# Minibinder mutations against a Lokiarchaeota phosphoesterase

The starting design was a 64-residue minibinder, modelled with its second strand along the edge of a target sheet and its helix across the sheet's face. The target was a phosphoesterase from a Candidatus Lokiarchaeota archaeon. All structures and outcomes here were computer predictions, not laboratory measurements.

Target sequence: MHIGIVSDTHVFMKTDFSGLIKRLRQHFGDVDLIIHAGDICTLEFLEALEKVAPVEAVCGNSDDSSIRDKLDFVKFLNIDKFRIGICHNELSPSIIKQENINIVISGHTHIPEIREEPGVLFLNPGSTTFPKSPPLNVKFQKRRVPLPTVIILELDGDISSAFIYSFMVNEESS

Starting binder: MSEEERLRFRIREVRDEEEAADNNVFVRDGGKRLAVDIEGEISLETRREIQRLLIEIMKERRRQ

Here is the predicted structure of the unmutated complex.
């Protein structure tokens, strides 16, 4: 199953999102499902995204009342052999264990992440709109200009594969 | 050609506590995990092809 993962799109009321939708259509043109991990922020954008592919979405901390009235804060999916938990803030270890989650999808930080722990894959697609650099840590860290990102997830039986895709919104560079 | 240019693609086994790097492709089969480190500009379509190839490799290793 081919899945596009996006988060923190932050499309506010009366914002022109045609460029962002065009890019997401290019990136997700062949996906079976889009997962949006919250901070959408308007129903108009969510409806436009649903025209690209079927959408499973959760509400985030910056979503307006139209989104908060429509979407849950947590969603669980079963796809192939995987139990997926979607929440804007990363699910707690107790919920991950209680719900038998193998894949945790979150947003909020605007920092893309693929992280593994025994039995659990953690995915954060970052932000298409307000990307952030990771915080400085004691290990070597390459500082880079943060770019808009998504995650492409492929599920096939009990095999999972994911990558972060960084892109420029401006199509003139190539 | 420098050795840095030869590391444009690197396949490695993922161990514990792996942090994401930009444009990595990961594949996971229960206990085994692989990553492809990608340096430089590669199309989304090429990354998808790498992803599918890694899935097929993992399937082949399981069949014996």
């Amino acid at each position: 199953m081919h899945i596009g993962i996006v988060s923190d799109t932050h499309v506010f009321m009366k914002t022109d999102f045609s460029g962002l939708i065009k890019r997401l259509r290019q990136h997700f043109g062949d996906v079976d499902l889009i997962i949006h991990a919250g901070d959408i922020c308007t129903l108009e954008f969510l409806e436009a995204l649903e025209k690209v592919a079927p959408v499973e979405a959760v509400c985030g901390n910056s979503d307006d009342s139209s989104i908060r009235d429509k979407l849950d804060f947590v969603k669980f999916l079963n796809i192939d052999k995987f139990r997926i938990g979607i929440c804007h803030n990363e699910l707690s270890p107790s919920i991950i264990k209680q719900e038998n989650i193998n894949i945790v999808i979150s947003g909020h930080t605007h920092i893309p992440e693929i992280r593994e722990e025994p039995g659990v894959l953690f995915l954060n697609p970052g932000s298409t709109t307000f990307p952030k650099s990771p915080p400085l840590n004691v290990k070597f860290q390459k500082r880079r200009v943060p770019l808009p990102t998504v995650i492409i997830l492929e599920l096939d039986g009990d095999i999972s594969s994911a990558f972060i895709y960084s892109f420029m919104v401006n199509e003139e560079s190539s | 050609m420098s050795e840095e240019e030869r590391l444009r693609f690197r396949i490695r086994e993922v161990r514990d506590e792996e942090e994401a790097a930009d444009n990595n492709v990961f594949v996971r089969d229960g206990g085994k995990r692989l990553a492809v480190d990608i340096e430089g500009e590669i199309s989304l379509e090429t990354r998808r092809e790498i992803q599918r190839l890694l899935i097929e490799i993992m399937k082949e290793r399981r069949r014996q």

Binder F26 and R28 made backbone hydrogen bonds to the target's S160–A162 stretch, while R28 and R33 formed salt bridges with target E116. The helix covered target F163, Y165 and I159, with its basic side chains reaching the target's E154, D156 and D158. Every mutation below was made in the binder, on the best design so far, called the current lead.

## 1. E17N and L44I

Once E17N and L44I were made, the predicted interaction with the target was strengthened. In the helix, I44 kept leucine's contacts with target H27, F163 and Y165 and added I152, suggesting that the branched side chain fitted this largely hydrophobic patch better. Loop residue E17 had only grazed target E116; N17 made no lasting contact but removed a possible charge repulsion. Either could have helped, and both entered the current lead.

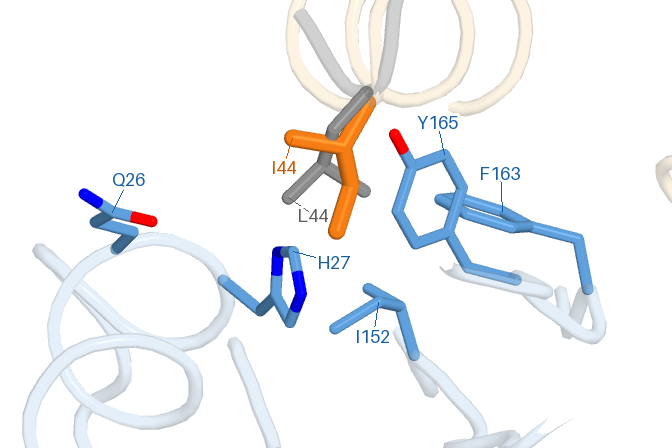
L44I near target H27, I152, F163 and Y165, with the old side chain in gray, the new one in orange and target residues in blue. Only one of the repeated predictions is pictured each time, with dashes for its possible hydrogen bonds; some don't hold up in repeat predictions, and the text doesn't count them.

## 2. D22R and I44A

The predicted effect of D22R and I44A on binding was strongly negative, and the binder could not be placed reliably. Alanine was probably too short to fill the patch that I44 occupied. Loop residue D22 had no stable target contact in the current lead, but arginine there might have been repelled by nearby target K139 and R143.

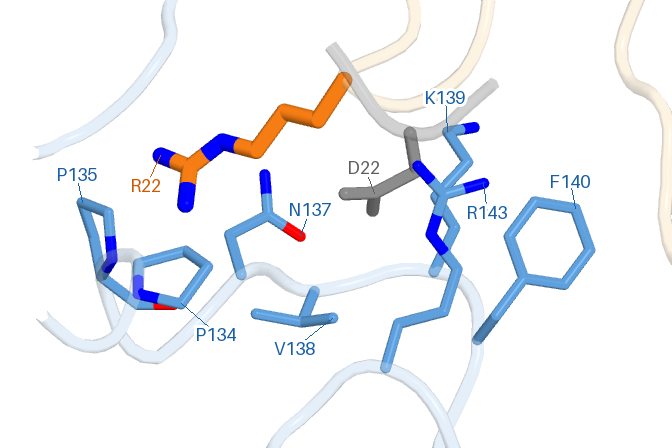
D22R laid onto the earlier pose, near target K139, F140 and R143.

## 3. I42P and I44P

I42P with I44P was computed to be highly unfavorable, leaving no trustworthy pose. Loop residue I42 had only brushed target Y165, whereas I44 sat against the hydrophobic patch. Proline at 44 probably gave up that packing, and the prolines may also have distorted the approach to the helix.

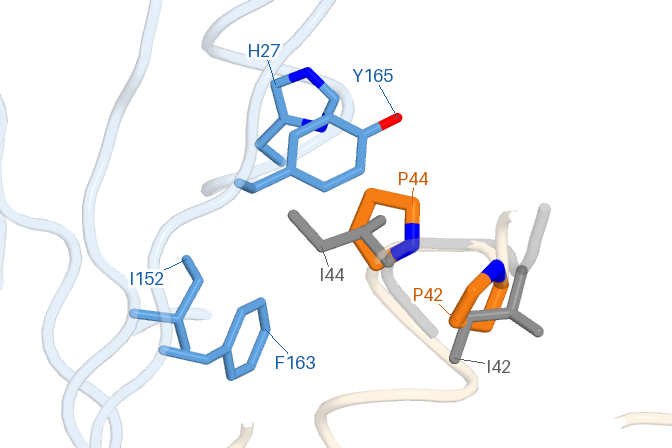
I42P and I44P near target H27, I152, F163 and Y165.

## 4. N17L

With N17L, binding was predicted to improve. Where asparagine had made no lasting contact, leucine lay against target E116 and hydrogen-bonded to it through the backbone. Binder F26 also gained contact with target A162, and binder R28 a hydrogen bond to target S160. Leucine may have settled the loop against the nonpolar stem of the glutamate. This variant became the current lead.

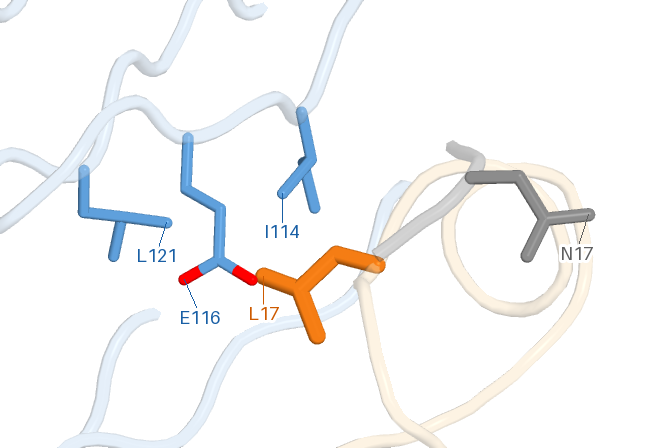
N17L near target I114, E116 and L121, with the old binder laid onto the new pose.

## 5. E18R and R48P

As for E18R and R48P, predicted binding suffered badly, and no dependable pose emerged. Loop residue E18 had no steady partner, but R48 had hydrogen-bonded to target H2 and formed a salt bridge with target E154. Proline could do neither and, lacking a backbone NH, probably disrupted the helix, making it the likelier cause.

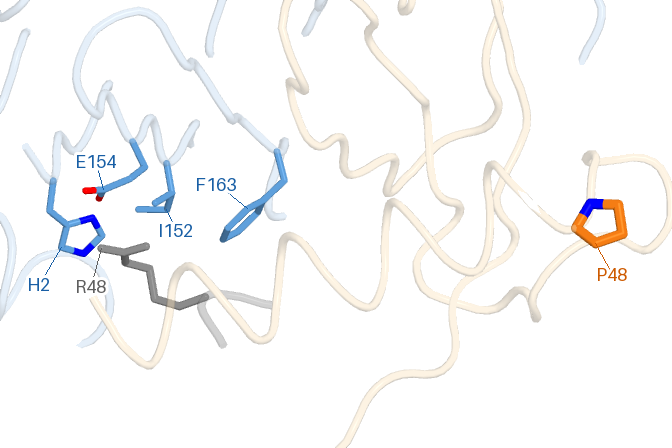
R48P laid onto the earlier pose, near target H2, I152, E154 and F163.

## 6. F26V and R47W

After F26V and R47W, the modelled interaction was weakened. V26 kept the strand's backbone hydrogen bonds but lost the ring's packing against target I114, L121 and A162. In the helix, W47 covered target F163 and Y165 as arginine had. The vacated hydrophobic space at 26 was the more plausible explanation.

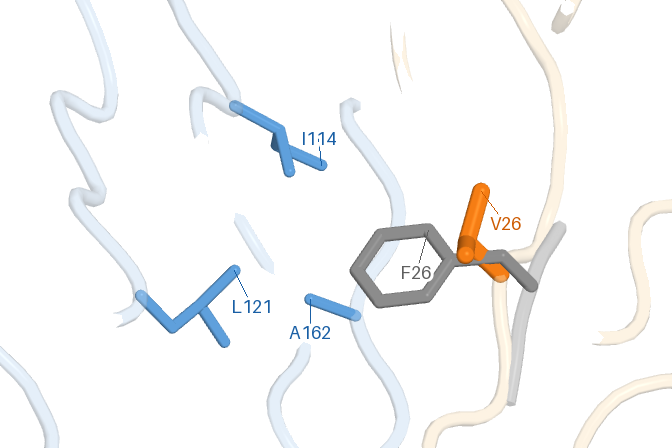
F26V near target I114, L121 and A162.

## 7. A21V and K59I

The computed effect of A21V and K59I was negative. Loop position 21 had no stable contact before or after. In the helix, I59 traded lysine's salt bridge with target D156 for nonpolar contact with target I159, apparently a poor exchange beside an acidic loop. Binder R48 also switched from target E154 to D30.

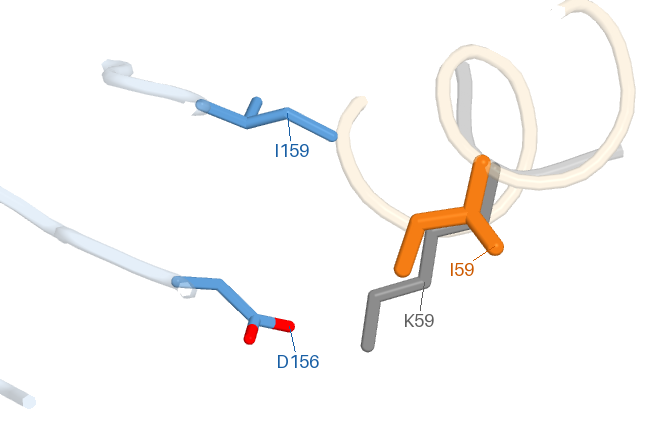
K59I near target D156 and I159.

## 8. F26H and R33K

F26H with R33K was predicted to be very unfavorable, and the binder's position became uncertain. Histidine offered a smaller, polar ring to the hydrophobic site that F26 had filled, a likely mismatch. Lysine kept the charge with which R33, on the third strand, had paired with target E116, though its share of the loss could not be separated.

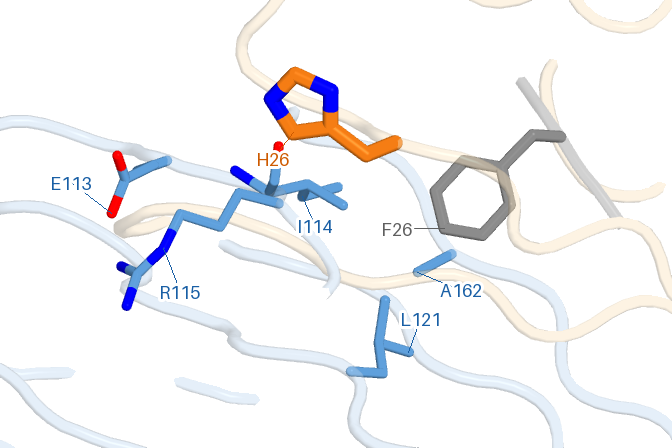
F26H laid onto the earlier pose, near target I114, L121 and A162.

## 9. L17M and R33K

L17M and R33K together were expected to compromise binding. K33 retained the salt bridge and packing with target E116. M17 still touched that glutamate but lost the backbone hydrogen bond, and binder R28 lost its hydrogen bond to target S160. Some of the gains seen with L17 had thus reversed, perhaps because the more flexible methionine held the loop less firmly.

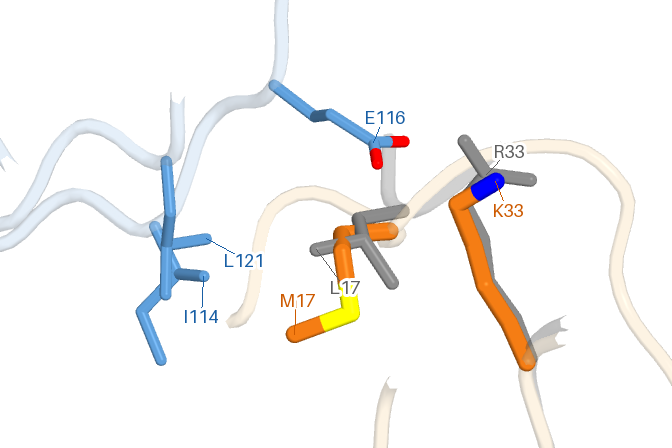
L17M and R33K near target I114, E116 and L121.

## 10. R48Y and Q51P

For R48Y and Q51P, modelled binding suffered severely. Y48 left target H2 and E154 to hydrogen-bond with the target backbone at H27–G29. P51 stayed against target I152 and S161 but lost glutamine's hydrogen bonds to their backbone and its packing with target E154 and F163. Binder F26 also lost its hydrogen bond to target S161, so a proline in mid-helix may have disturbed the wider interface.

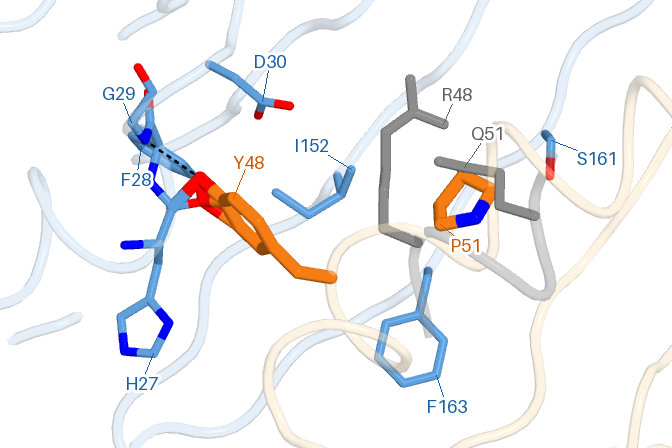
R48Y and Q51P near target H27, F28, G29, I152, S161 and F163.

## 11. F26Y and Q51E

Once F26Y and Q51E were introduced, the predicted interaction was badly undermined, with no credible pose. Tyrosine added a hydroxyl to a ring that had sat among nonpolar side chains. Glutamate removed the amide NH₂ that let Q51 donate hydrogen bonds, and put a negative charge beside target E154. Either small change could have been responsible.

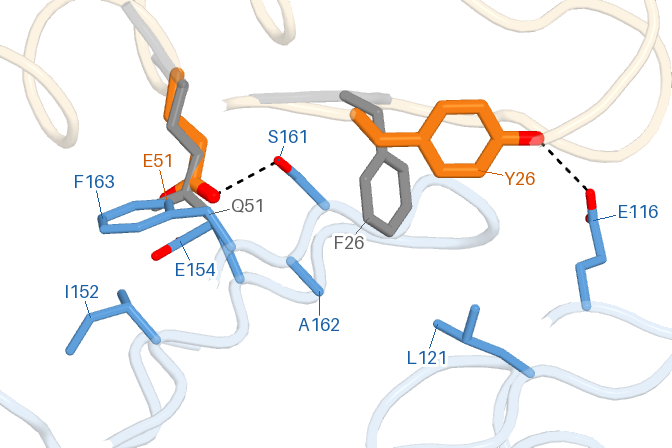
F26Y and Q51E near target L121, I152, E154, S161, A162 and F163.

## 12. D29G and R33Y

The effect of D29G and R33Y on predicted binding was negative. G29 removed a charge close to target D158, but nearly lost contact with target I159 and may have loosened the strand. Y33 replaced the salt bridge to target E116 with a hydrogen bond. Binder R28 also lost its contact with target L121 and a hydrogen bond to S160. These losses presumably outweighed any relief from repulsion.

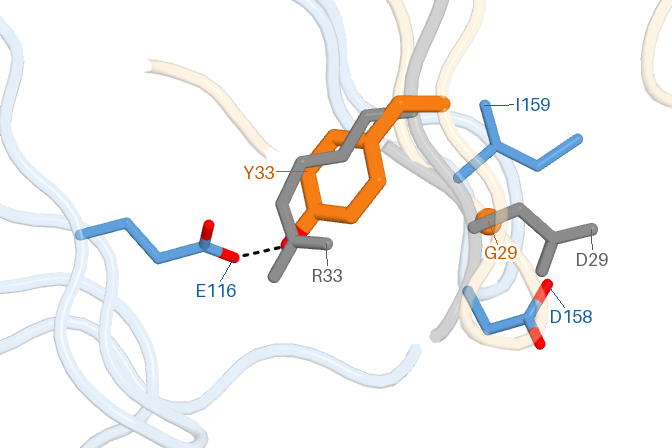
D29G and R33Y near target E116, D158 and I159.

## 13. F26L

F26L alone was computed to be highly unfavorable. The backbone hydrogen bonds survived, but leucine, like valine, lost the packing against target I114, L121 and A162. Hydrophobicity was apparently not enough without phenylalanine's reach and flat shape. The contacts did not explain why this variant fared worse than the one containing valine.

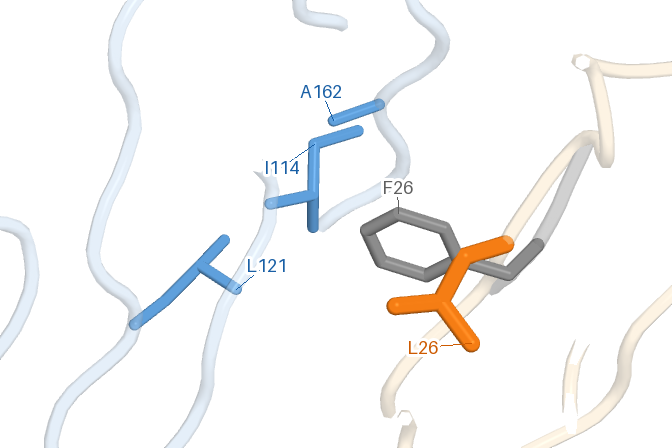
F26L near target I114, L121 and A162.

## 14. R47L

With R47L, predicted binding was essentially untouched. Leucine rested on target F163 and Y165 just as arginine had, suggesting that this helix position supplied nonpolar surface and did not need a charge. The current lead kept R47.

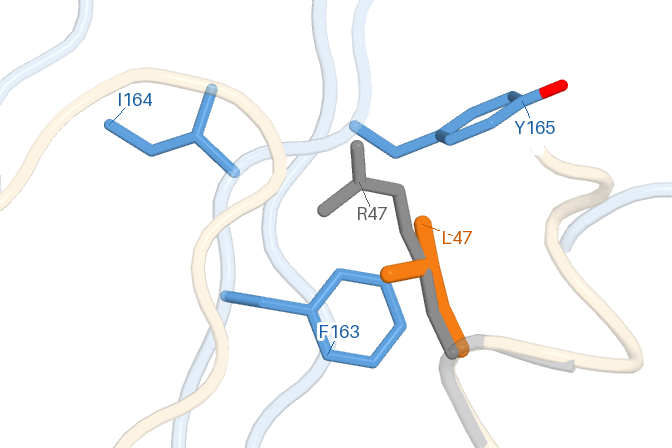
R47L near target F163, I164 and Y165.

## 15. L17H and R28N

In the case of L17H and R28N, computed binding suffered. H17 moved from target E116 to E117. N28 kept the backbone pairing with target S160, but swapped the salt bridge to E116 for a hydrogen bond and no longer reached target L121. Both mutations loosened the hold around E116, which probably accounted for the decline.

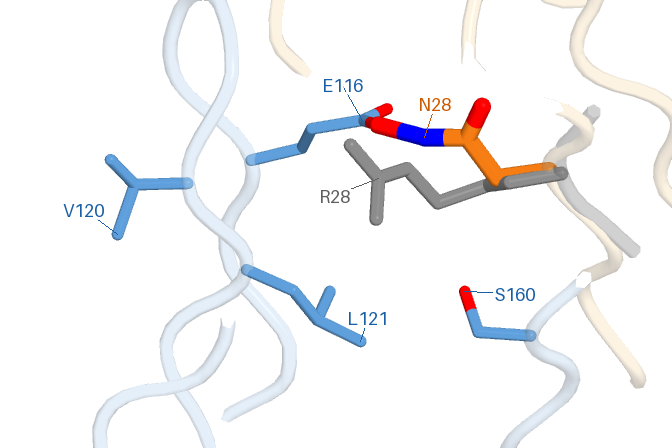
R28N near target E116, L121 and S160.

## 16. A21Y and K59V

After A21Y and K59V, the modelled interaction was greatly weakened. Y21 reached target P112, where alanine had made no stable contact, while V59 lost the salt bridge to target D156 and hardly met target I159. The missing charge fitted the K59I result, although the bulky tyrosine may have added a cost of its own.

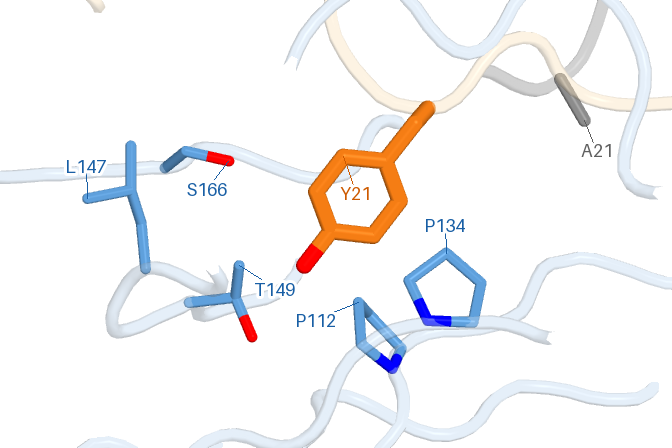
A21Y near target P112, P134 and L147, with the old binder laid onto the new pose.

## 17. D29A and L34I

The predicted effect of D29A and L34I was positive. A29 removed the negative charge beside target D158 and, unlike glycine, kept the contact with target I159. Position 34, on the third strand, had no steady target contact with either side chain. Relief of repulsion was the simplest explanation, though I34 might have helped through the binder's fold. Both were carried into the current lead.

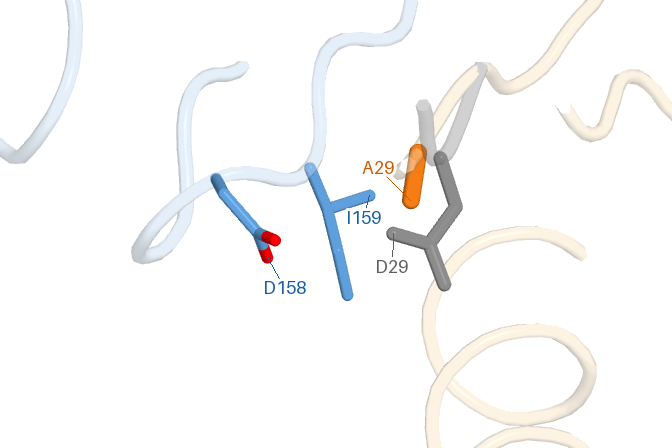
D29A near target D158 and I159.

## 18. N23Y

N23Y was predicted to be strongly unfavorable. Asparagine in this loop had no lasting partner; tyrosine lay against target I114 and K139 and hydrogen-bonded to the I114 backbone. However, the binder shifted: F26 lost its hydrogen bond to target S161 and its packing with A162, and R28 lost a hydrogen bond to target S160. The new contacts seemed to come at the expense of the central strand's fit.

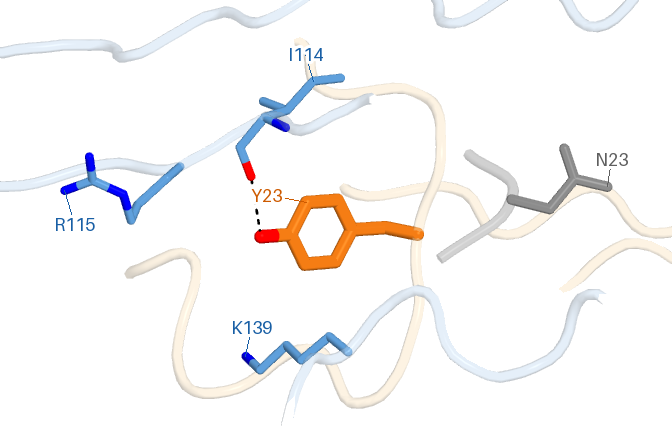
N23Y near target I114, R115 and K139.

## 19. N24Q and R47L

N24Q and R47L together were expected to compromise binding. L47 again preserved contact with target F163 and Y165, and Q24, like asparagine, only skimmed target A162 and F163. Since R47L had been neutral on the previous lead, suspicion fell on the longer side chain at the start of the strand. Binder R28 lost a hydrogen bond to target S160, but the contacts did not show why.

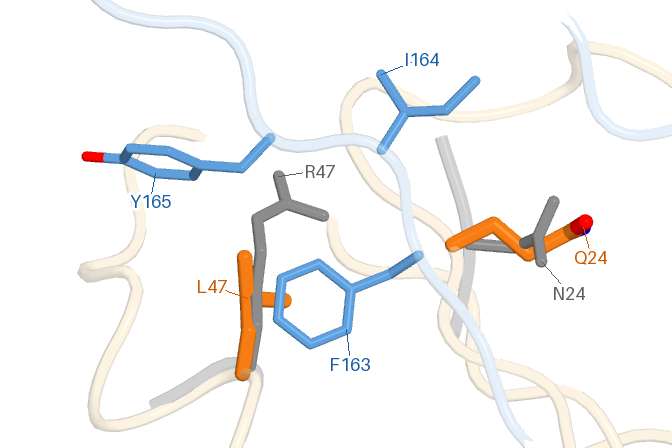
N24Q and R47L near target F163, I164 and Y165.

## The final design and what the target wants

Variant 17 was the best overall. It differed from the start by E17L, D29A, L34I and L44I, and had far better predicted binding and a confidently modelled interface.

Final binder: MSEEERLRFRIREVRDLEEAADNNVFVRAGGKRIAVDIEGEISIETRREIQRLLIEIMKERRRQ

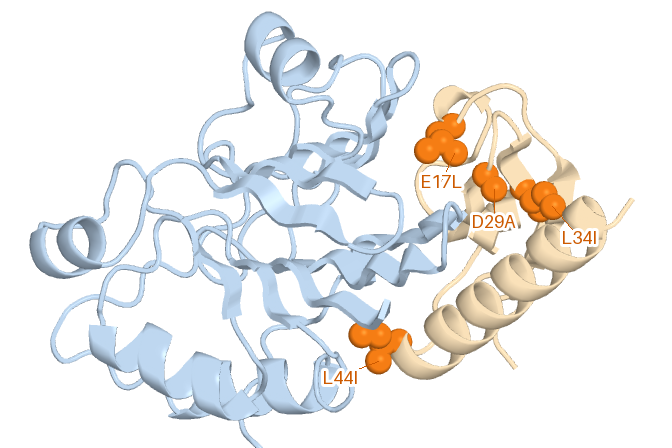
The final complex, with the target in pale blue, the binder in pale orange and side chains that differ from the start as orange spheres.

The predictions favored a binder strand paired with target S160–A162, with phenylalanine at binder position 26 against target I114, L121 and A162. Every variant replacing that phenylalanine did worse, although only leucine was tested alone. Around target E116, they favored leucine at binder position 17 and arginines at 28 and 33. Beside target D158 and I159, the preferred residue at binder position 29 was alanine, small and uncharged.

On the binder helix, the predictions favored isoleucine at 44 for the target's I152, F163 and Y165 patch, while 47 accepted arginine or leucine. They also favored keeping Q51 for hydrogen bonds to the target strands, and basic R48 and K59 for the target's acidic rim. Most of these preferences came from paired mutations and were less certain than the result at 26.

The features to avoid, by these predictions, were prolines in the helix, acidic side chains facing target carboxylates, nonpolar replacements for K59, and bulky loop residues that gained peripheral contacts while displacing the paired strand.